Substitutions in a minibinder against a ferredoxin-type protein

We start with a 92-residue minibinder that lays its third and fourth helices against its target, a 4Fe-4S ferredoxin-type domain-containing protein. Every structure and outcome here is a computed prediction, not a laboratory measurement.

Target: MSENTFMGVPREKIDWCPTIDYSKCNYCMECVKFCPHHVFETVEGAEKKLIVKSPYNCVVFCRACGKTCGLDALSFPDKGKTTKQIKAVRKEGEKNE

Starting binder: SNSSGEVSEEAQKSFAKMVDEVPEKETFSKEFKKKWDKENKGLKIKNLDAVEKFADKNIAEVKALGLSEKELKKETSAIADLQEKMNEIILQ

Predicted complex (target, then binder):
């Protein structure tokens, strides 16, 4: 298991990953090819042939795959809200250690 | 941009030092390393959006090198890791 924290916060406690708008997605798979962290995966034989398989592999605040998508089918959380989440978890971790 | 989220001068020095040290710590291709040194030395990073623009710029340059898919992913992963470290510094 690689180092999977951000500012000392366990990655799974941080809600940052792309969300796929399936009404816009054409399943070109460019995001799968682009992302070096395997956030996306293809699914054979499903209506949704593409999923966010490993959301916690997404680098916090990274939106590069969204810029690769030509149909603007990828959206991301608000950076300010995610920042507040991270700081709140950090504060709780300092108390509960 | 705005002064309310501005990074201190000491943080800017830390960013400059870290940016200068990246080519020695990462396994960038020689062509990308040369571009890195030319274009990112002395870079000022003020906020999370500036880190993203920095990452976008470098990803675009790596894509222009015509690397294999495997090497491209390796270089873009290194840029993303740097982005993460810069964001941690900004938010501390």
């Amino acid at each position: 298991m690689s180092e999977n924290t951000f500012m000392g916060v366990p990655r799974e406690k941080i809600d940052w990953c792309p969300t796929i708008d399936y009404s816009k997605c054409n399943y070109c798979m460019e995001c799968v090819k682009f992302c070096p962290h395997h956030v996306f995966e293809t699914v054979e034989g499903a209506e949704k042939k593409l999923i966010v398989k490993s959301p916690y592999n997404c680098v916090v605040f990274c939106r590069a795959c969204g810029k690769t998508c030509g149909l603007d089918a990828l959206s991301f959380p608000d950076k300010g809200k995610t920042t507040k989440q991270i700081k709140a978890v950090r504060k709780e971790g300092e108390k509960n250690e | 941009s705005n002064s309310s989220g501005e990074v201190s001068e000491e943080a800017q020095k830390s960013f400059a030092k870290m940016v200068d040290e990246v080519p020695e710590k990462e396994t960038f291709s020689k062509e990308f390393k040369k571009k890195w040194d030319k274009e990112n030395k002395g870079l000022k990073i003020k906020n999370l959006d500036a880190v993203e623009k920095f990452a976008d710029k470098n990803i675009a340059e790596v894509k222009a090198l015509g690397l294999s898919e495997k090497e491209l992913k390796k270089e873009t992963s290194a840029i993303a890791d740097l982005q993460e470290k810069m964001n941690e510094i900004i938010l501390q």

On binder helix 3, Asp49, Glu52 and Asp56 form salt bridges with a basic patch made of target Arg63, Lys67 and Lys79. Binder helix 4 runs from target Lys33, Pro36 and His37 to a hydrophobic surface around target Phe6, Met7 and Phe61. Each variant is built from, and compared with, the best design so far, called the parent.

Q: Does p.Ile90Ala, in binder helix 4, improve predicted binding?

A: No, it is roughly neutral. Neither isoleucine nor alanine makes steady contact with the target, so trimming the side chain removes nothing evident from the interface. The parent stays.

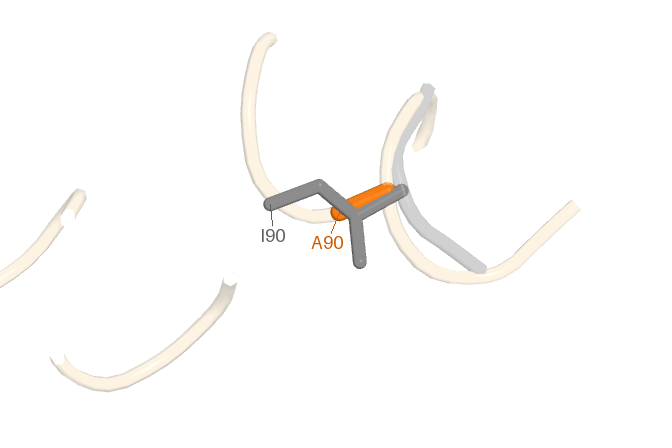
The site of p.Ile90Ala, with the old side chain gray and the new one orange; target residues, blue in other close-ups, are too distant to appear. Each close-up shows one of several predicted models, with close polar atoms joined by dashes; the text follows the consensus of the predictions, so the two can differ.

Q: How would binding shift if the binder took on p.Ile59Leu in helix 3 and p.Leu91Trp in helix 4?

A: It is predicted to weaken greatly. In the parent, Ile59 rests on target Phe34, and Leu91 nestles against target Phe6, Met7 and Phe61. The variant cannot be placed reliably. Tryptophan may be too bulky for that hydrophobic site, but neither substitution is tested alone.

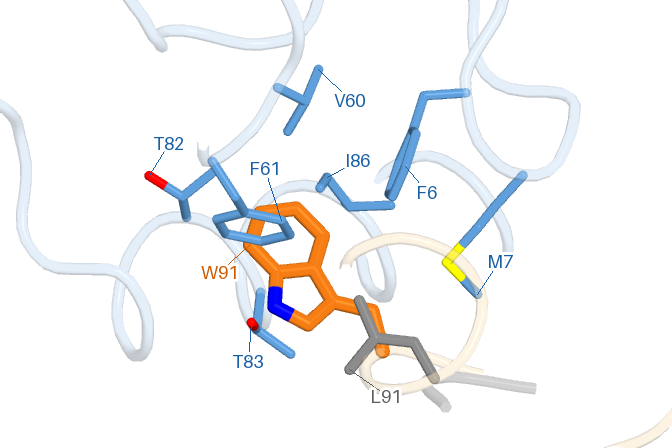
Binder p.Leu91Trp overlaid on the parent's pose, near target Phe6, Met7, Phe61 and Thr83.

Q: Where does the helix 3 pair p.Glu52Phe and p.Asp56Met belong: stronger binder, weaker binder, or no change?

A: A much weaker binder, by prediction. The parent's Glu52 pairs with target Arg63, Lys67 and Lys79, and its Asp56 with target Lys67. Hydrophobic replacements cannot form these salt bridges, which may be why no convincing complex emerges.

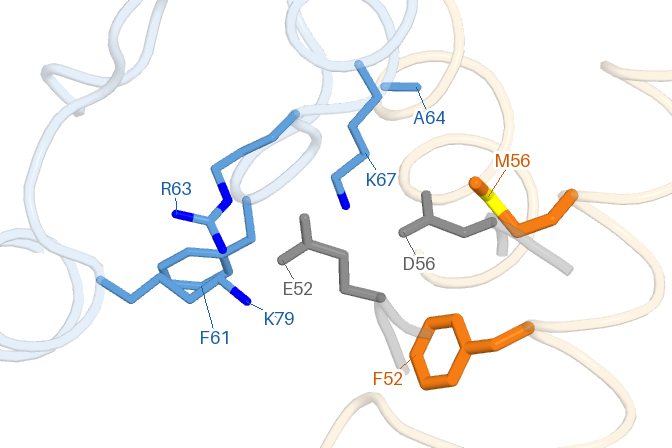
Binder p.Glu52Phe and p.Asp56Met overlaid on the parent's pose, facing target Arg63, Lys67 and Lys79.

Q: Is predicted binding lower or higher after p.Glu69Tyr and p.Glu88Thr in helix 4?

A: Far lower. The parent's Glu69 only grazes target Lys33, whereas its Glu88 lies against target Phe6 and Met7 and hydrogen-bonds to the latter's backbone. The variant's placement is uncertain. Threonine may miss that bond, though the tyrosine could also contribute.

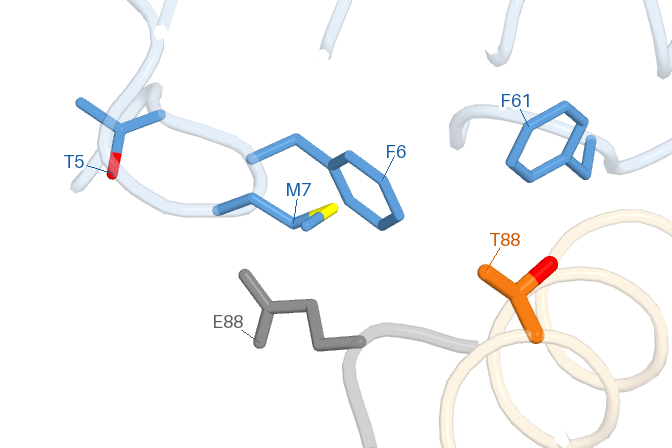
Binder p.Glu88Thr overlaid on the parent's pose, beside target Phe6 and Met7.

Q: How does p.Glu88Leu change binding?

A: It erodes predicted binding. Leucine still meets target Phe6 and Met7, but the backbone hydrogen bond disappears, and binder Asn87 loses contact with target Phe6. Hydrophobic packing alone seems insufficient here, and we keep glutamate.

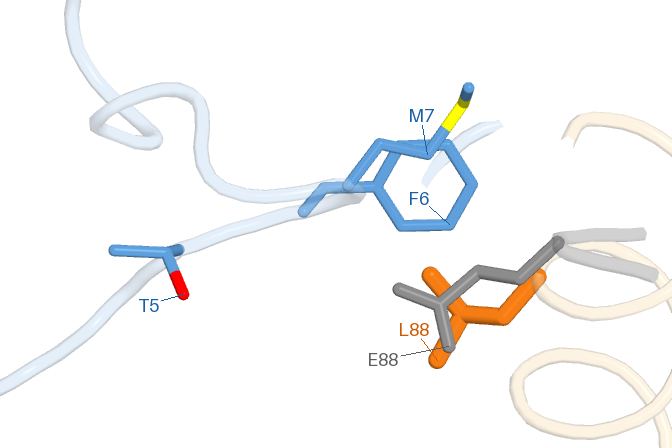
Binder p.Glu88Leu with target Thr5, Phe6 and Met7.

Q: Does p.Lys73Val, in helix 4, improve predicted binding?

A: No, it makes it much worse. The lysine lies along target Lys33 and Pro36 and hydrogen-bonds to the backbone of the former. With valine, no dependable arrangement appears, perhaps because its short, branched side chain offers neither reach nor a hydrogen-bond donor.

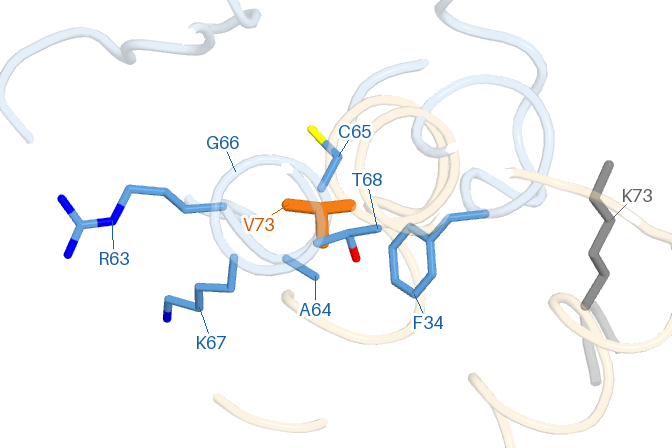
Binder p.Lys73Val overlaid on the parent's pose, with target Phe34, Arg63, Lys67 and Thr68.

Q: How would binding shift with p.Gln83Trp in helix 4?

A: It is expected to weaken. Tryptophan presses on target Phe61 and Cys62, which glutamine hardly reaches. However, binder Leu48 loses contact with target Lys79, and binder Ser77 loses its hydrogen bond to target His37. The large ring may nudge the rest of the interface out of place.

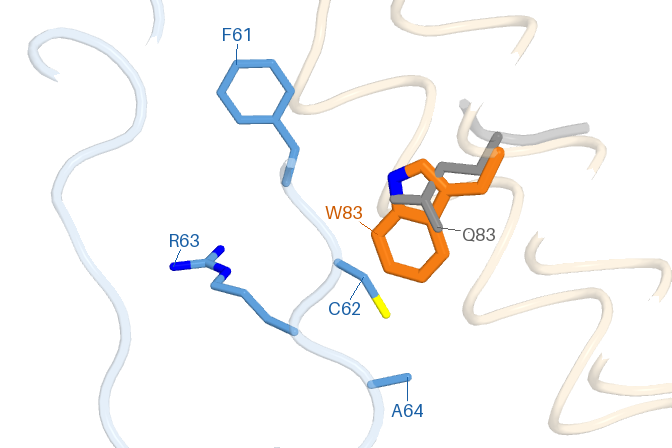
Binder p.Gln83Trp with target Phe61, Cys62 and Arg63.

Q: Which bin fits p.Ser77Thr with p.Asn87Leu, both in helix 4: stronger, weaker, or no change?

A: Weaker, by a wide predicted margin. In the parent, Ser77 touches target Pro36 and bonds to target His37, while Asn87 sits against target Phe6 and Phe61. The variant yields no trustworthy pose, so its contacts cannot tell us which substitution matters.

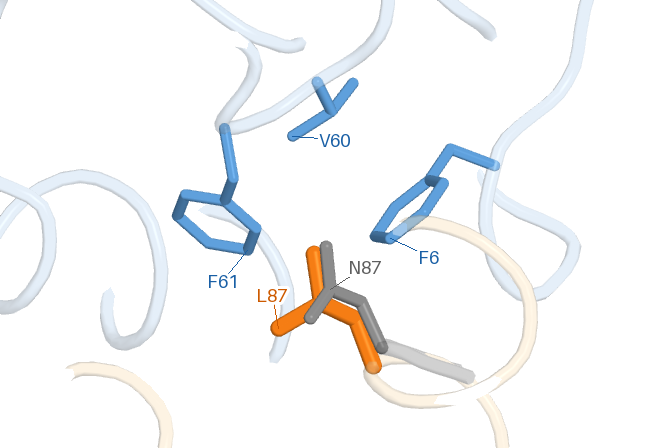
Binder p.Asn87Leu with target Phe6, Val60 and Phe61.

Q: Is predicted binding lower or higher after p.Ala80Gln in helix 4?

A: Higher. Alanine only brushes target His37 and Val59; glutamine reaches target Pro36 and Cys62 and hydrogen-bonds to target His37, as binder Ser77 gives up its own bond there. Binder Thr76 also gains contact with target Pro36. The longer polar side chain appears to fill unused space. This variant becomes the parent.

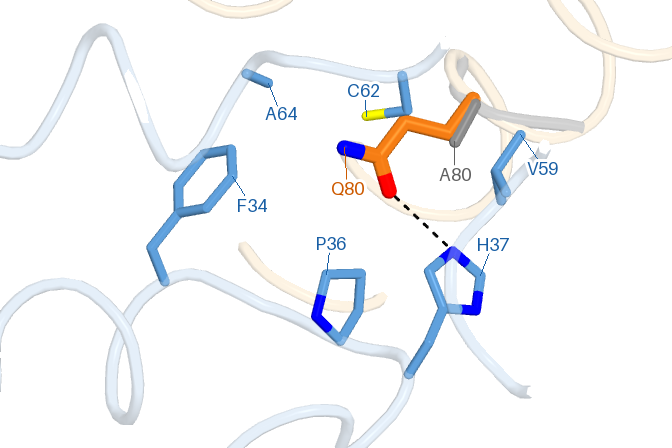
Binder p.Ala80Gln with target Pro36, His37 and Cys62.

Q: Briefly, what does p.Ser77Ala do to binding?

A: It leaves predicted binding about as is. Alanine keeps serine's contact with target Pro36, although binder Gln80 loses its own. The hydroxyl no longer bonds to target His37 in this parent, which may make it dispensable. The parent stays.

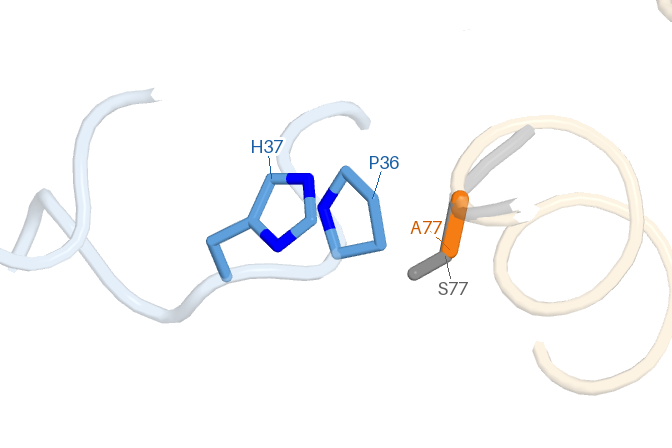
Binder p.Ser77Ala with target Pro36 and His37.

Q: Do p.Thr27Gly in a loop and p.Asp81Met in helix 4 improve predicted binding?

A: Yes. Binder position 27 has no steady target contact either way. Aspartate skims target His37, and methionine skims target Val59 as well. Binder Gln83 gains a hydrogen bond to the backbone of target Phe61, and binder Leu91 reaches target Thr83. Binder Lys73 trades packing on target Lys33 for a bond to its backbone, while binder Lys63 leaves target Phe34. The interface may settle differently, but neither substitution can be credited alone. Both carry forward.

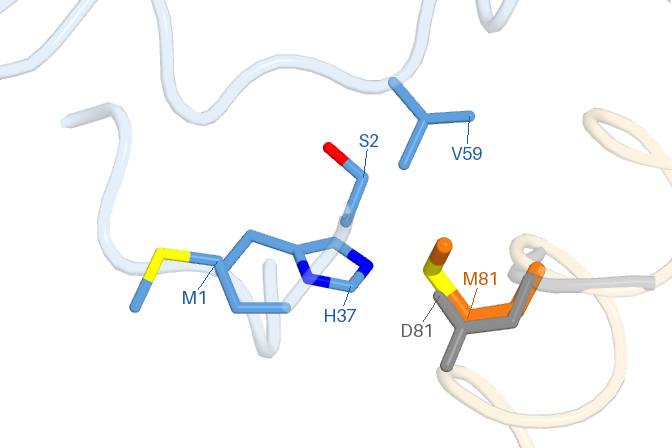
Binder p.Asp81Met with target His37 and Val59.

Q: How would binding shift if this new parent took on p.Ser77Ala?

A: It is predicted to hardly shift. Contact with target Pro36 persists at this position, though binder Gln80 lets go of that proline and binder Gln83 loses its bond to target Phe61. Neither interaction seems essential. Serine stays.

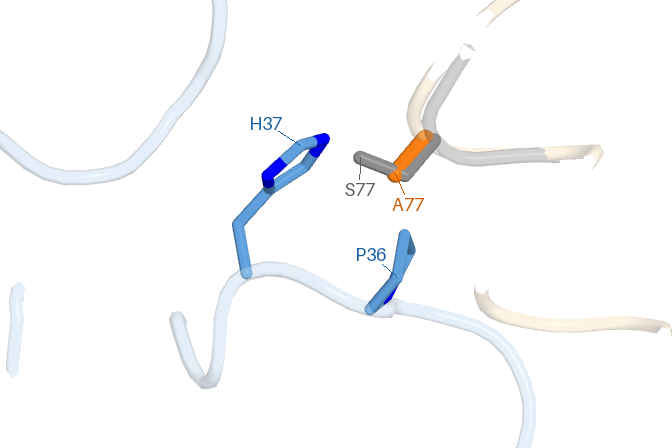
Binder p.Ser77Ala beside target Pro36 and His37.

Q: Stronger, weaker, or no change: where do p.Ile59Leu and p.Ser77Phe fall together?

A: No appreciable predicted change. Leucine meets target Phe34 more loosely than isoleucine does. Phenylalanine covers target Pro36 and adds target His37, but binder Lys73 and Gln80 both lose contact with that proline. Gains and losses may cancel, and the parent stays.

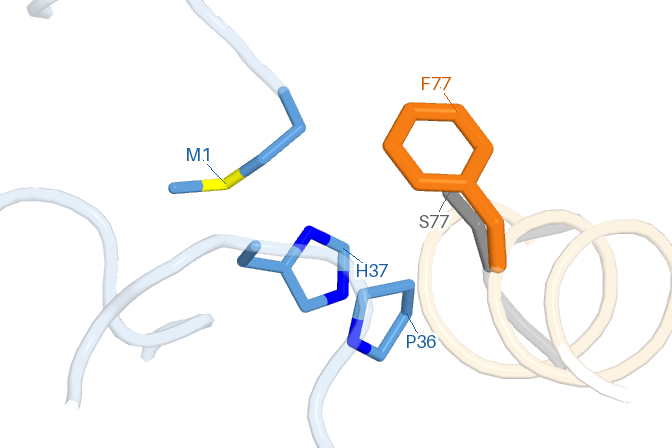
Binder p.Ser77Phe with target Met1, Pro36 and His37.

Q: Is predicted binding lower or higher after p.Ile45Val in a loop and p.Leu72Gln in helix 4?

A: Higher. Neither position steadily touches the target before or after, so direct contacts do not explain it. Elsewhere, binder Lys63 regains target Phe34 and hydrogen-bonds to target Thr68. Binder Glu52 loses its packing on target Arg63 but keeps the salt bridge, and binder Gln83 loses its bond to target Phe61. Both substitutions join the parent.

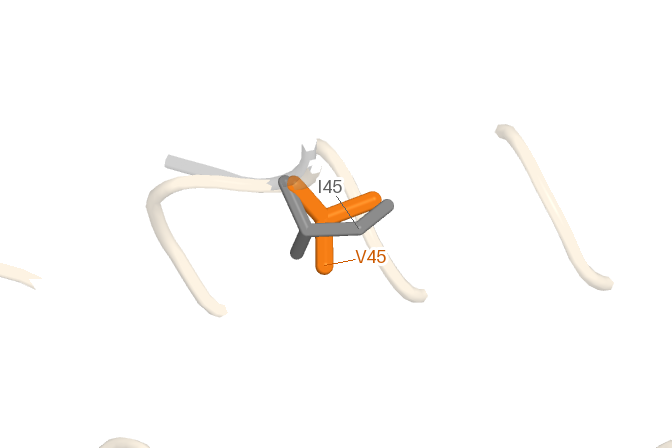
Binder p.Ile45Val, with no target residue near enough to draw.

Q: In short, how do p.Asp37Ile in helix 2 and p.Gln80His in helix 4 change binding?

A: They leave predicted binding much the same. Binder position 37 makes no steady target contact in either form. At binder position 80, histidine keeps the hydrogen bond to target His37 and contact with target Cys62, exchanging target Pro36 for Phe34. It seems to do glutamine's job. Neither substitution is kept.

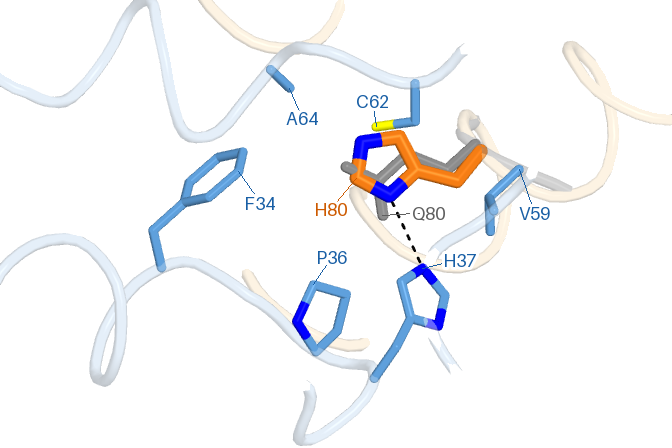
Binder p.Gln80His with target Phe34, His37 and Cys62.

Q: Do p.Leu48Gln and p.Glu52Ser, in helix 3, improve predicted binding?

A: No, they make it far worse. Glutamine retains leucine's contact with target Phe61 but not with target Lys79. Serine offers only a hydrogen bond to that lysine in place of glutamate's salt bridges across the basic patch. Lost charge pairing is a plausible cause, though the two substitutions are not separated.

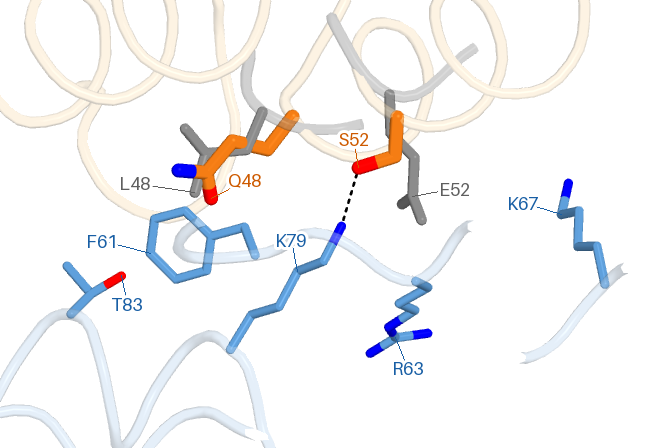
Binder p.Leu48Gln and p.Glu52Ser with target Phe61, Arg63, Lys67 and Lys79.

Q: How would binding shift with p.Lys73His and p.Glu88Asp?

A: It is expected to hold about level. Histidine preserves the hydrogen bond to the backbone of target Lys33, and aspartate the one to target Met7, which may explain the tolerance. Binder Gln83 regains its bond to target Phe61, while binder Lys63 releases target Phe34 and Thr68. The parent stays.

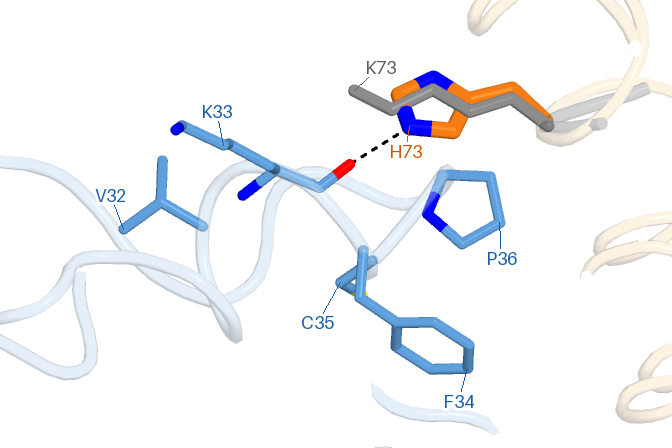
Binder p.Lys73His with target Lys33 and Pro36.

Q: Does p.Glu84Gln, in helix 4, sort as stronger, weaker, or no change?

A: Essentially no change in the prediction. Both side chains lie against target Phe6 and Val59, suggesting that shape matters more than charge here. Glutamate stays.

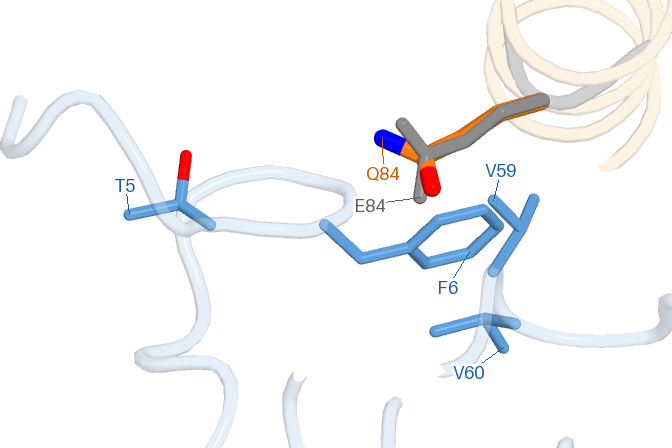
Binder p.Glu84Gln with target Phe6 and Val59.

Q: Is predicted binding lower or higher after p.Glu69Trp and p.Lys73Trp?

A: Neither; it is essentially the same. Binder Trp69 leans on target Lys33, which glutamate only grazes. Binder Trp73 keeps contact with target Pro36 and the bond to the backbone of target Lys33, presumably through its ring NH. The parent stays.

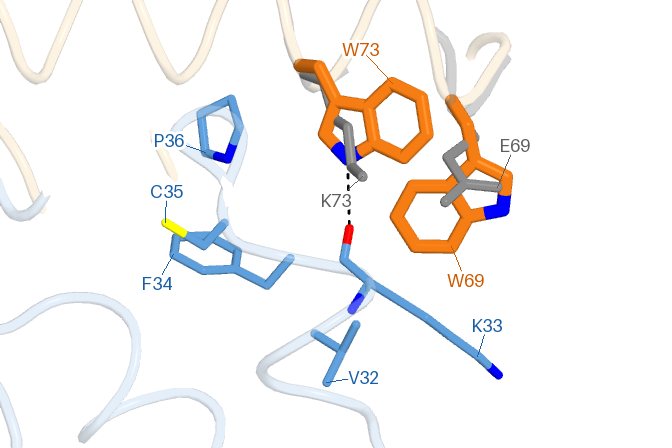
Binder p.Glu69Trp and p.Lys73Trp with target Lys33 and Pro36.

The best design overall carries p.Thr27Gly, p.Ile45Val, p.Leu72Gln, p.Ala80Gln and p.Asp81Met. It is predicted to bind far better than the start, with a confidently modelled interface.

Final binder: SNSSGEVSEEAQKSFAKMVDEVPEKEGFSKEFKKKWDKENKGLKVKNLDAVEKFADKNIAEVKALGLSEKEQKKETSAIQMLQEKMNEIILQ

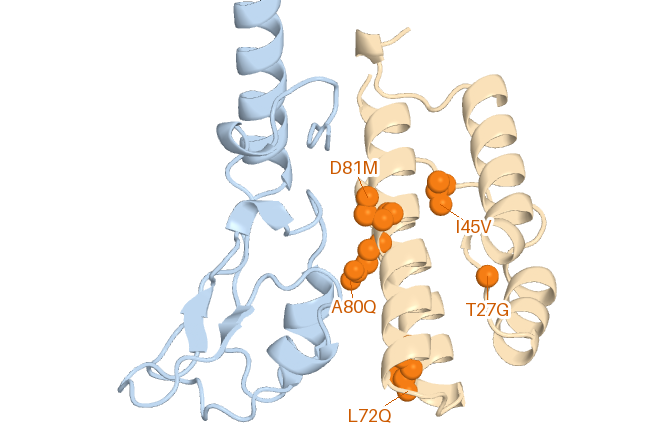
The whole final complex, with the target pale blue, the binder pale orange and side chains that differ from the start as orange spheres.

What does this target want from a binder? On helix 3, the predictions favor acidic residues at 49, 52 and 56 facing the target's basic patch, with Leu48 against target Phe61 and an aliphatic residue at 59 near target Phe34.

On helix 4, they favor a hydrogen-bond donor at 73, where lysine, histidine and tryptophan all reach the backbone of target Lys33. They also favor glutamine or histidine at 80 to bond with target His37, and a carboxylate at 88 for the backbone of target Met7. Binder Asn87, Leu91 and either glutamate or glutamine at 84 cover the target's hydrophobic surface. Binder Met81, Gly27, Val45 and Gln72 are supported only in the pairs tested.

The predictions argue against stripping the acids from helix 3, placing aliphatic side chains at binder positions 73 or 88, and putting tryptophan at 83. With less certainty, because each comes paired with another substitution, they also disfavor leucine at 87 and tryptophan at 91.